User: The target is a DUF4286 domain-containing protein from Cytophagia, possibly a single domain of it, and the binder is a 79-residue minibinder.

Target sequence: MILYNTTYSVADEVAADWLRWMKRFFLPAVMATELPVSHKILRLLTELDNGGTTYSVQLDFTTMADYAAYQQYHADALRERIQHRFGNQFISFDTLLEEA

Starting binder: MSLVLVELKETGDEVEFTFEMAERRGDVRVRVRARITVPKSMPPGEVEKRLANAEKLIEIIVDFLVKQVQERLRRRRRR

The predicted pose of the binder on its target:
């Protein structure tokens, strides 16, 4: 099992819009690739000095090959949809975890 | 946390820093990729603050995710 997490720090004024758009449009599109087997989105409750709202968007993949196919064929296009909609109103980073 | 600068890319009026880290915490392997973009005009002190804030956030998230994966592994082993 591979956990692929993307952390988003989203400007407070658009955070509700961002979350709704992610749930209604982005995550369904991610799951339609049929590569991740599950997803979860969490809001970080810990206060930070970044002035934004932080979300963890998690995808589970059964194998590294499924993760690699997702990255190779779909991830850039899906990220571009977020970038097109919300531009400079968020920053993000990804974290990949696997059983050692 | 040992984030390593692996790429610096300039586009127009911006600079993008790419940092990576790989670490093993018990039975979990972790890889982080962080791409942080700043304007070329940003003062060096402000760039430093932004990178430090990003590192703090990364540490919090990695700790949280590692614990989440370790809990999943514990549940699987109990079955």
């Amino acid at each position: 099992m591979i956990l692929y997490n993307t952390t988003y720090s989203v400007a407070d004024e658009v955070a509700a819009d961002w979350l709704r758009w992610m749930k209604r449009f982005f995550l369904p599109a991610v799951m339609a690739t049929e590569l991740p087997v599950s997803h979860k989105i969490l809001r970080l409750l810990t206060e930070l000095d970044n002035g934004g709202t932080t979300y963890s968007v998690q995808l589970d993949f059964t194998t590294m090959a499924d993760y690699a196919a997702y990255q190779q064929y779909h991830a850039d296009a899906l990220r571009e949809r977020i970038q097109h909609r919300f531009g400079n109103q968020f920053i993000s980073f990804d974290t990949l975890l696997e059983e050692a | 946390m040992s984030l390593v600068l692996v790429e610096l890319k300039e586009t127009g009026d911006e600079v993008e820093f790419t940092f990576e880290m790989a670490e093993r915490r018990g039975d979990v392997r972790v890889r982080v990729r962080a791409r942080i973009t700043v304007p070329k005009s940003m003062p060096p002190g402000e760039v430093e603050k932004r990178l430090a804030n990003a590192e703090k956030l990364i540490e919090i998230i990695v700790d949280f995710l590692v614990k989440q994966v370790q809990e999943r592994l514990r549940r699987r082993r109990r079955r």

Where do they meet?

Advisor: The site consists mostly of target strands, with some neighbouring loop residues. The binder's third strand pairs with the target's backbone from D94 to A100, while its helix lies across target side chains including L42, F93 and L97. All structures here are computer models, and every binding outcome is a prediction drawn from them, not a measurement.

User: Call the best design so far the template, and build each variant on it. Does I58V+R76K improve binding?

Advisor: No; predicted binding is neither better nor worse, so the template stays. On the binder's helix, the smaller V58 still rests against target F93, and K76 keeps the salt bridge to target E99. Both substitutions conserve the original chemistry.

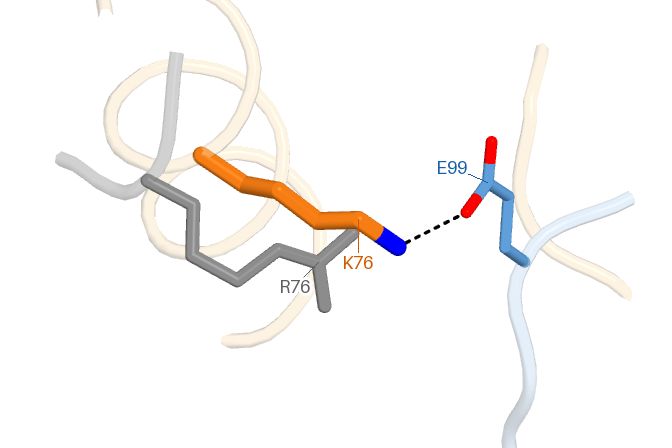
R76K beside target E99, with the old side chain gray, the new one orange and target residues blue. Throughout, dashed lines are the polar contacts of just the one model drawn; the description keeps to bonds found in a majority of the models.

User: Does L57F raise, lower or preserve binding?

Advisor: It is predicted to preserve it, and L57 stays. This helix leucine touches target L48, T54 and F93. Phenylalanine also reaches target T7 and S9, but binder I61 loses target L44, so gains and losses may cancel.

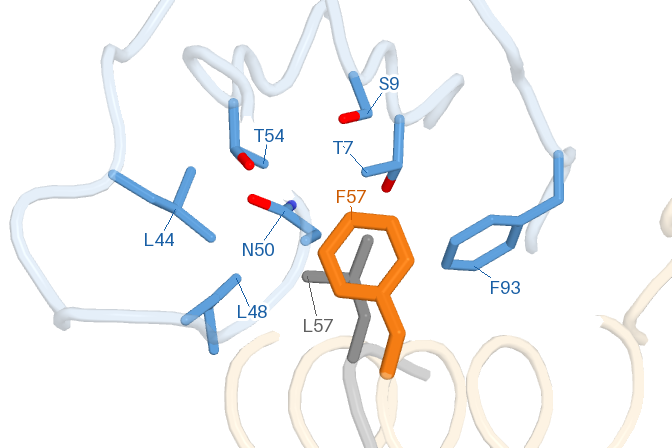
L57F among target T7, S9, L44, L48, N50, T54 and F93.

User: Does Q68E+L73M make this a weaker binder?

Advisor: No, computed binding is about the same, and the template stands. Helix position 68, now negative, trades a hydrogen bond to target Q58 for a salt bridge with target K40, while binder R72 picks up Q58. M73 lies against target E99 as leucine does.

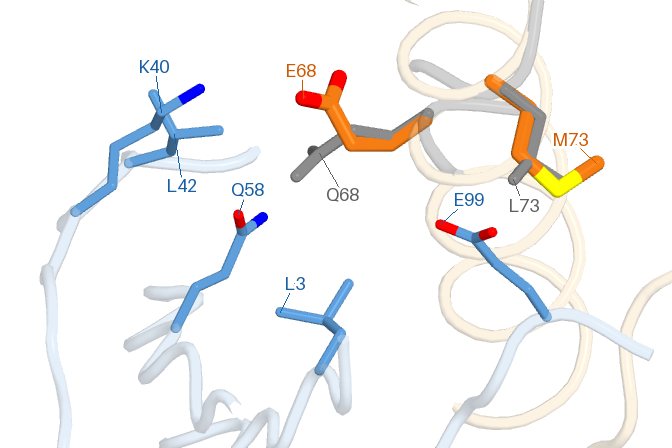
Q68E+L73M with target L3, K40, L42, Q58 and E99.

User: Any binding penalty from A54V?

Advisor: None; it's a predicted bonus, and V54 enters the template. Alanine at this helix position has no lasting target contact, whereas valine grazes target I91. Extra hydrophobic bulk may help there, though so light a touch hardly explains the gain.

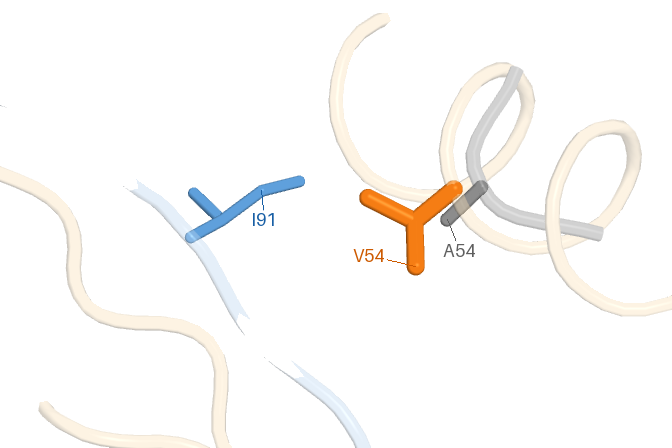
A54V near target I91.

User: Is I58M harmful or helpful to the complex?

Advisor: Harmful, according to the prediction, so I58 stays. Both side chains meet target F93, and binder L57 even gains target T7, so the contacts leave the loss unexplained. Since valine is tolerated in I58V+R76K, this helix position may prefer a compact, branched residue to flexible methionine.

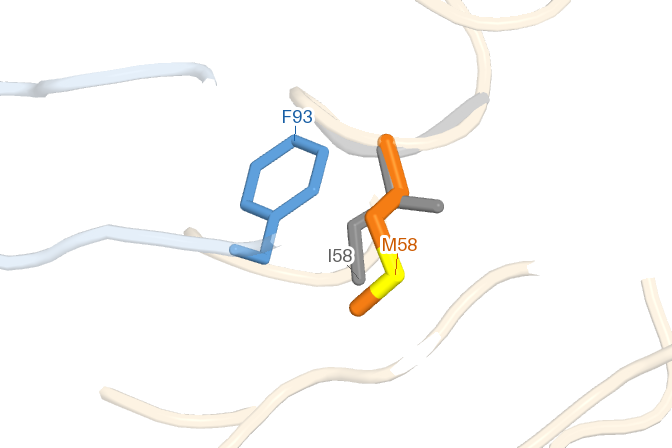
I58M beside target F93.

User: State whether L57Y+F64S is favourable or unfavourable for binding.

Advisor: Unfavourable in the models, and neither is kept. Y57 retains target L48 and F93, adds T7 and S9, and hydrogen-bonds to T54. Further along the helix, small, polar S64 gives up phenylalanine's contact with target L42. Losing that hydrophobic cover is a plausible cause, but the pair doesn't separate the two effects.

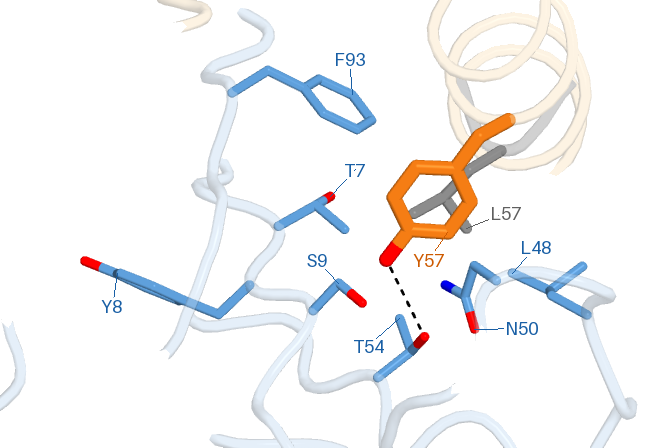
L57Y among target T7, Y8, S9, L48, N50, T54 and F93.

User: Does R24V+L73M represent an improvement in binding?

Advisor: Yes, a predicted improvement, and both join the template. On the binder's second strand, V24 only brushes target A100, which arginine contacts more fully. M73 keeps target E99, while binder R29 and R35 lose packing against target E98 and R79, respectively. None of this accounts for the gain, and neither substitution can take the credit alone.

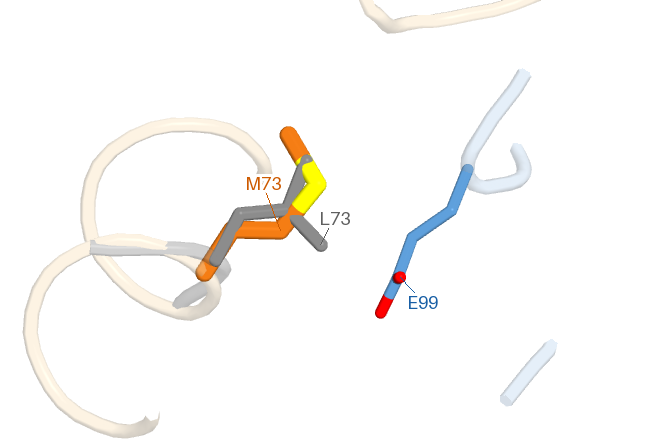
L73M beside target E99.

User: Indicate whether V30W raises, lowers or preserves binding.

Advisor: It lowers predicted binding sharply, so V30 remains. Either residue contacts target L97 from the binder's pairing strand, so no lost contact explains the drop. Tryptophan is probably too bulky for the space that valine fills.

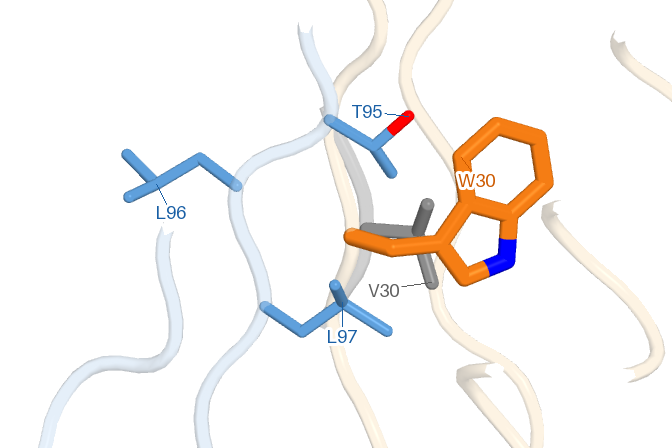
V30W with target T95, L96 and L97.

User: Does R31Q weaken the binder's hold on the target?

Advisor: No, modelled binding is essentially unchanged, and R31 stays. Glutamine keeps both the backbone hydrogen bond and the packing with target L96, suggesting that this strand position doesn't need a positive charge.

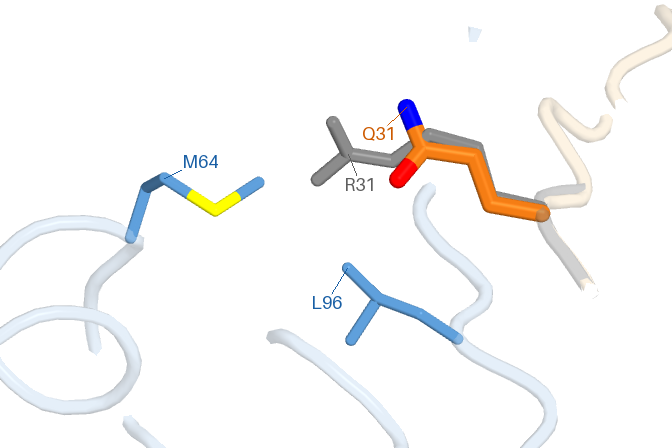
R31Q near target M64 and L96.

User: Any binding penalty from R31L+R35E?

Advisor: None is predicted, and no bonus either, so neither is adopted. L31 maintains the same contacts with target L96. Along the strand, binder R35 sits near the similarly charged target R79, whereas E35 just skims target S92. Removing that apparent repulsion brings no net benefit in this pair.

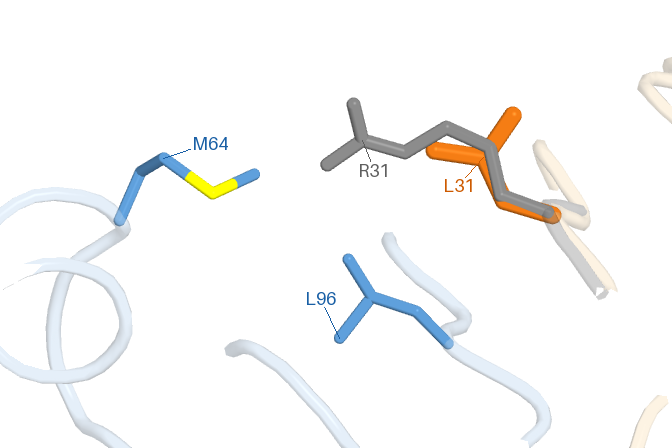
R31L near target M64 and L96.

User: Is D27G harmful or helpful?

Advisor: Neither; it is computed to be roughly neutral, and D27 remains. This binder loop residue hydrogen-bonds to target A100 backbone to backbone, which glycine can do without a side chain.

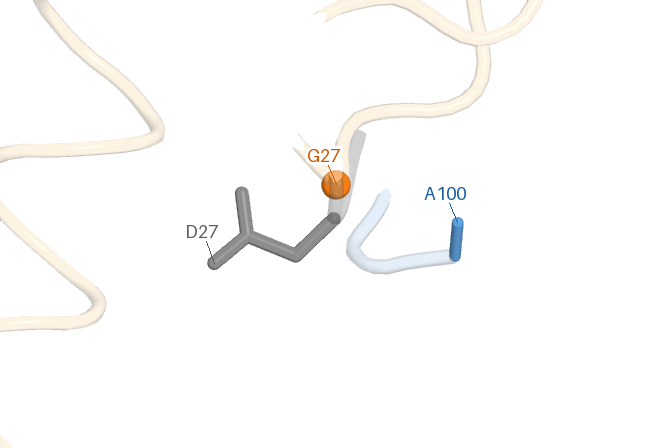
D27G beside target A100.

User: Is V28R favourable or unfavourable for binding?

Advisor: Strongly unfavourable in the prediction, so the template keeps V28. Valine nestles against target L97, while arginine only glances off E98, E99 and A100. Backbone hydrogen bonds from binder D27 to target A100 and binder R29 to target E98 disappear. New contacts, including binder R33 with target Q71, don't compensate. A long, charged side chain in this hydrophobic spot seems to peel apart the end of the strand pairing.

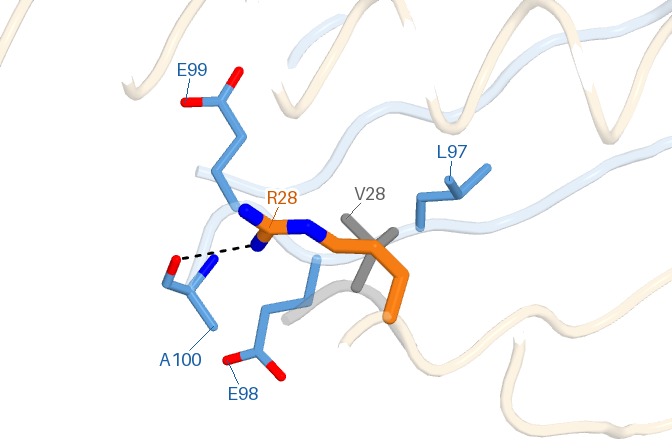
V28R with target L97, E98, E99 and A100.

User: Is V54L an improvement?

Advisor: No; expected binding is neither better nor worse, and V54 stays. Leucine exchanges valine's faint contact with target I91 for packing against target F93. Either medium-sized hydrophobic residue appears to serve at this point on the helix.

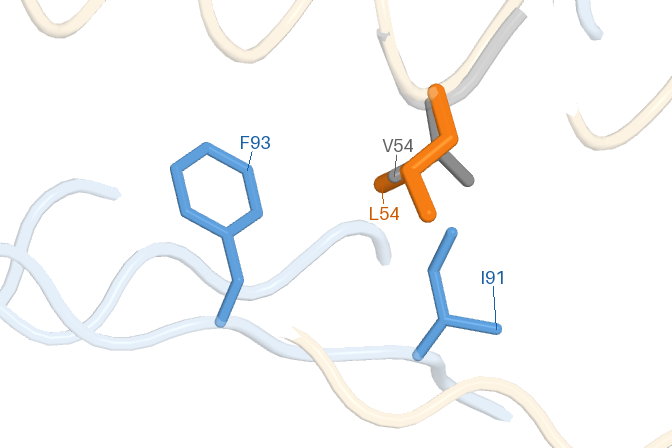
V54L near target I91 and F93.

User: Does R33H+R50F raise, lower or preserve binding?

Advisor: It raises predicted binding, and both pass into the template. On the strand, H33 keeps arginine's backbone hydrogen bond to target D94. On the helix, R50 has no stable target contact, but F50 settles against target I91. Covering that hydrophobic side chain with an aromatic ring is a likely benefit, although H33 may contribute too.

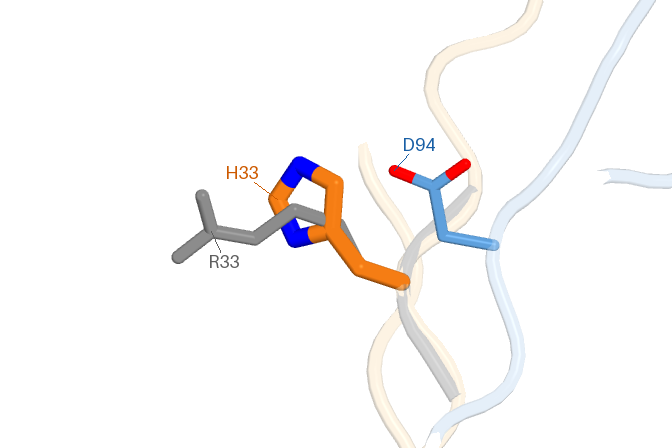
R33H beside target D94.

User: Does R29A+L57A make this a weaker binder?

Advisor: Yes, weaker by prediction, so both are dropped. On the strand, A29 retains the backbone bond to target E98 but loses the salt bridge to it and the contact with target A100. On the helix, A57 still touches target L48 but no longer reaches T54 or F93. Either truncation, or both, could be responsible.

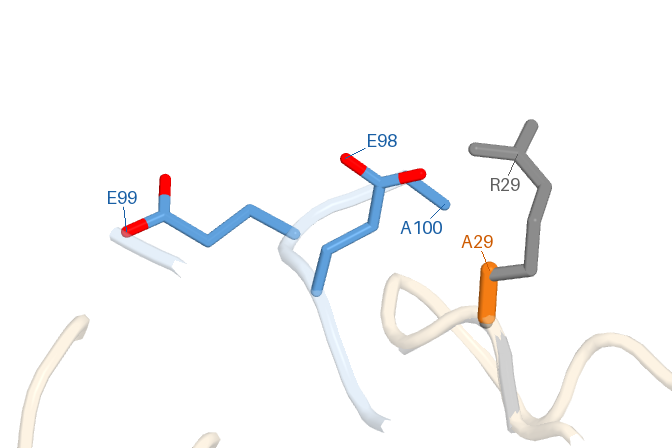
R29A with target E98, E99 and A100.

User: Any binding penalty from R31Q+K67A?

Advisor: None in the models, and no bonus either, leaving the template as it is. Q31 keeps the backbone bond to target L96, and helix position 67 has no persistent target contact either way. Binder N53 gains a hydrogen bond to the backbone of target D49, perhaps offsetting contacts lost by binder R29 and V32 with target A100 and T95.

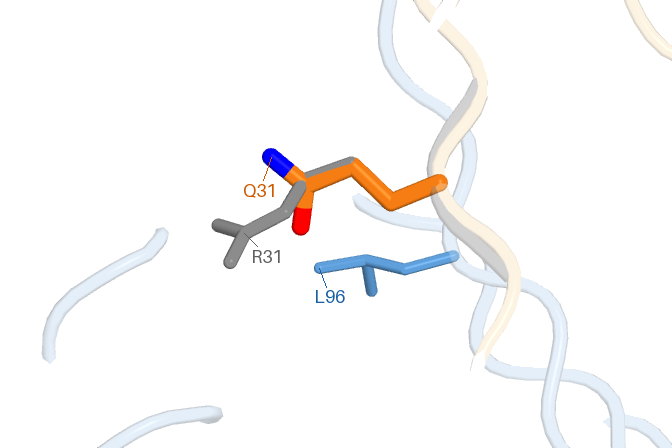
R31Q beside target L96.

User: Is V4Q+F64L harmful or helpful to the complex?

Advisor: Neither; the prediction is roughly neutral, and the template holds. Position 4, on the binder's first strand, engages the target with neither side chain. Binder F64 covers target L42 and L44, whereas L64 only brushes L44. That full coverage therefore looks dispensable, so losing L42 alone may not explain L57Y+F64S. Serine's polarity, its weaker helix preference or the tyrosine could matter instead.

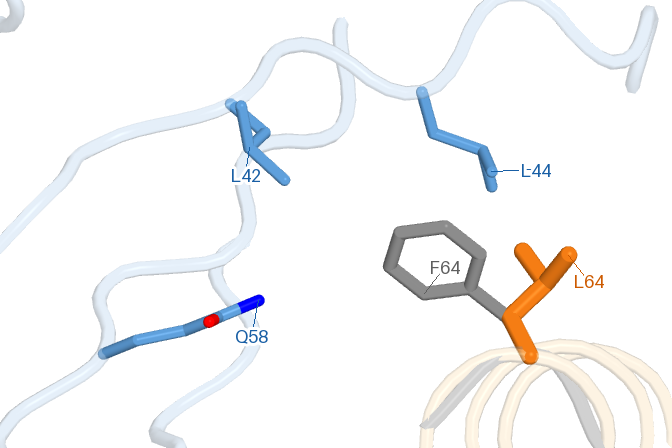
F64L near target L42, L44 and Q58.

User: Which design is best overall?

Advisor: The template carrying R24V+R33H+R50F+A54V+L73M, which is predicted to bind far better than the starting design, with a confidently modelled interface.

Final binder: MSLVLVELKETGDEVEFTFEMAEVRGDVRVRVHARITVPKSMPPGEVEKFLANVEKLIEIIVDFLVKQVQERMRRRRRR

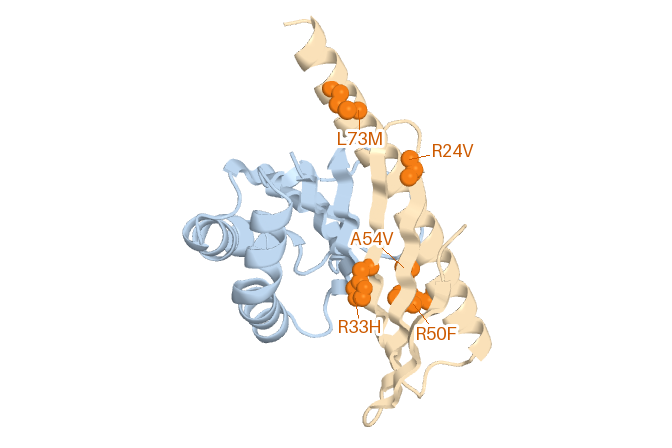
The whole final complex, with the target pale blue, the binder pale orange and side chains that differ from the start as orange spheres.

User: What does this target want from a binder?

Advisor: The predictions favour a paired strand backed by a helix with a hydrophobic face. Binder positions 27, 29, 31 and 33 make backbone hydrogen bonds to target A100, E98, L96 and D94, and the side chains at 27, 31 and 33 have room to vary. Small hydrophobic valines at binder 28 and 30 suit target L97.

On the helix, the models favour branched I58 and leucine or phenylalanine at 57 against target F93, with valine or leucine over alanine at 54. F50 against target I91 is favoured together with H33, as V24 is together with M73. Binder I61, L65 and V69 continue the hydrophobic face, and binder R29, R72 and R76 form salt bridges with target E98, D60 and E99, though no variant isolates their worth.

The predictions argue most strongly against a long, charged residue at 28 or a bulky aromatic at 30. They also disfavour methionine at 58 and the pairs L57Y+F64S and R29A+L57A.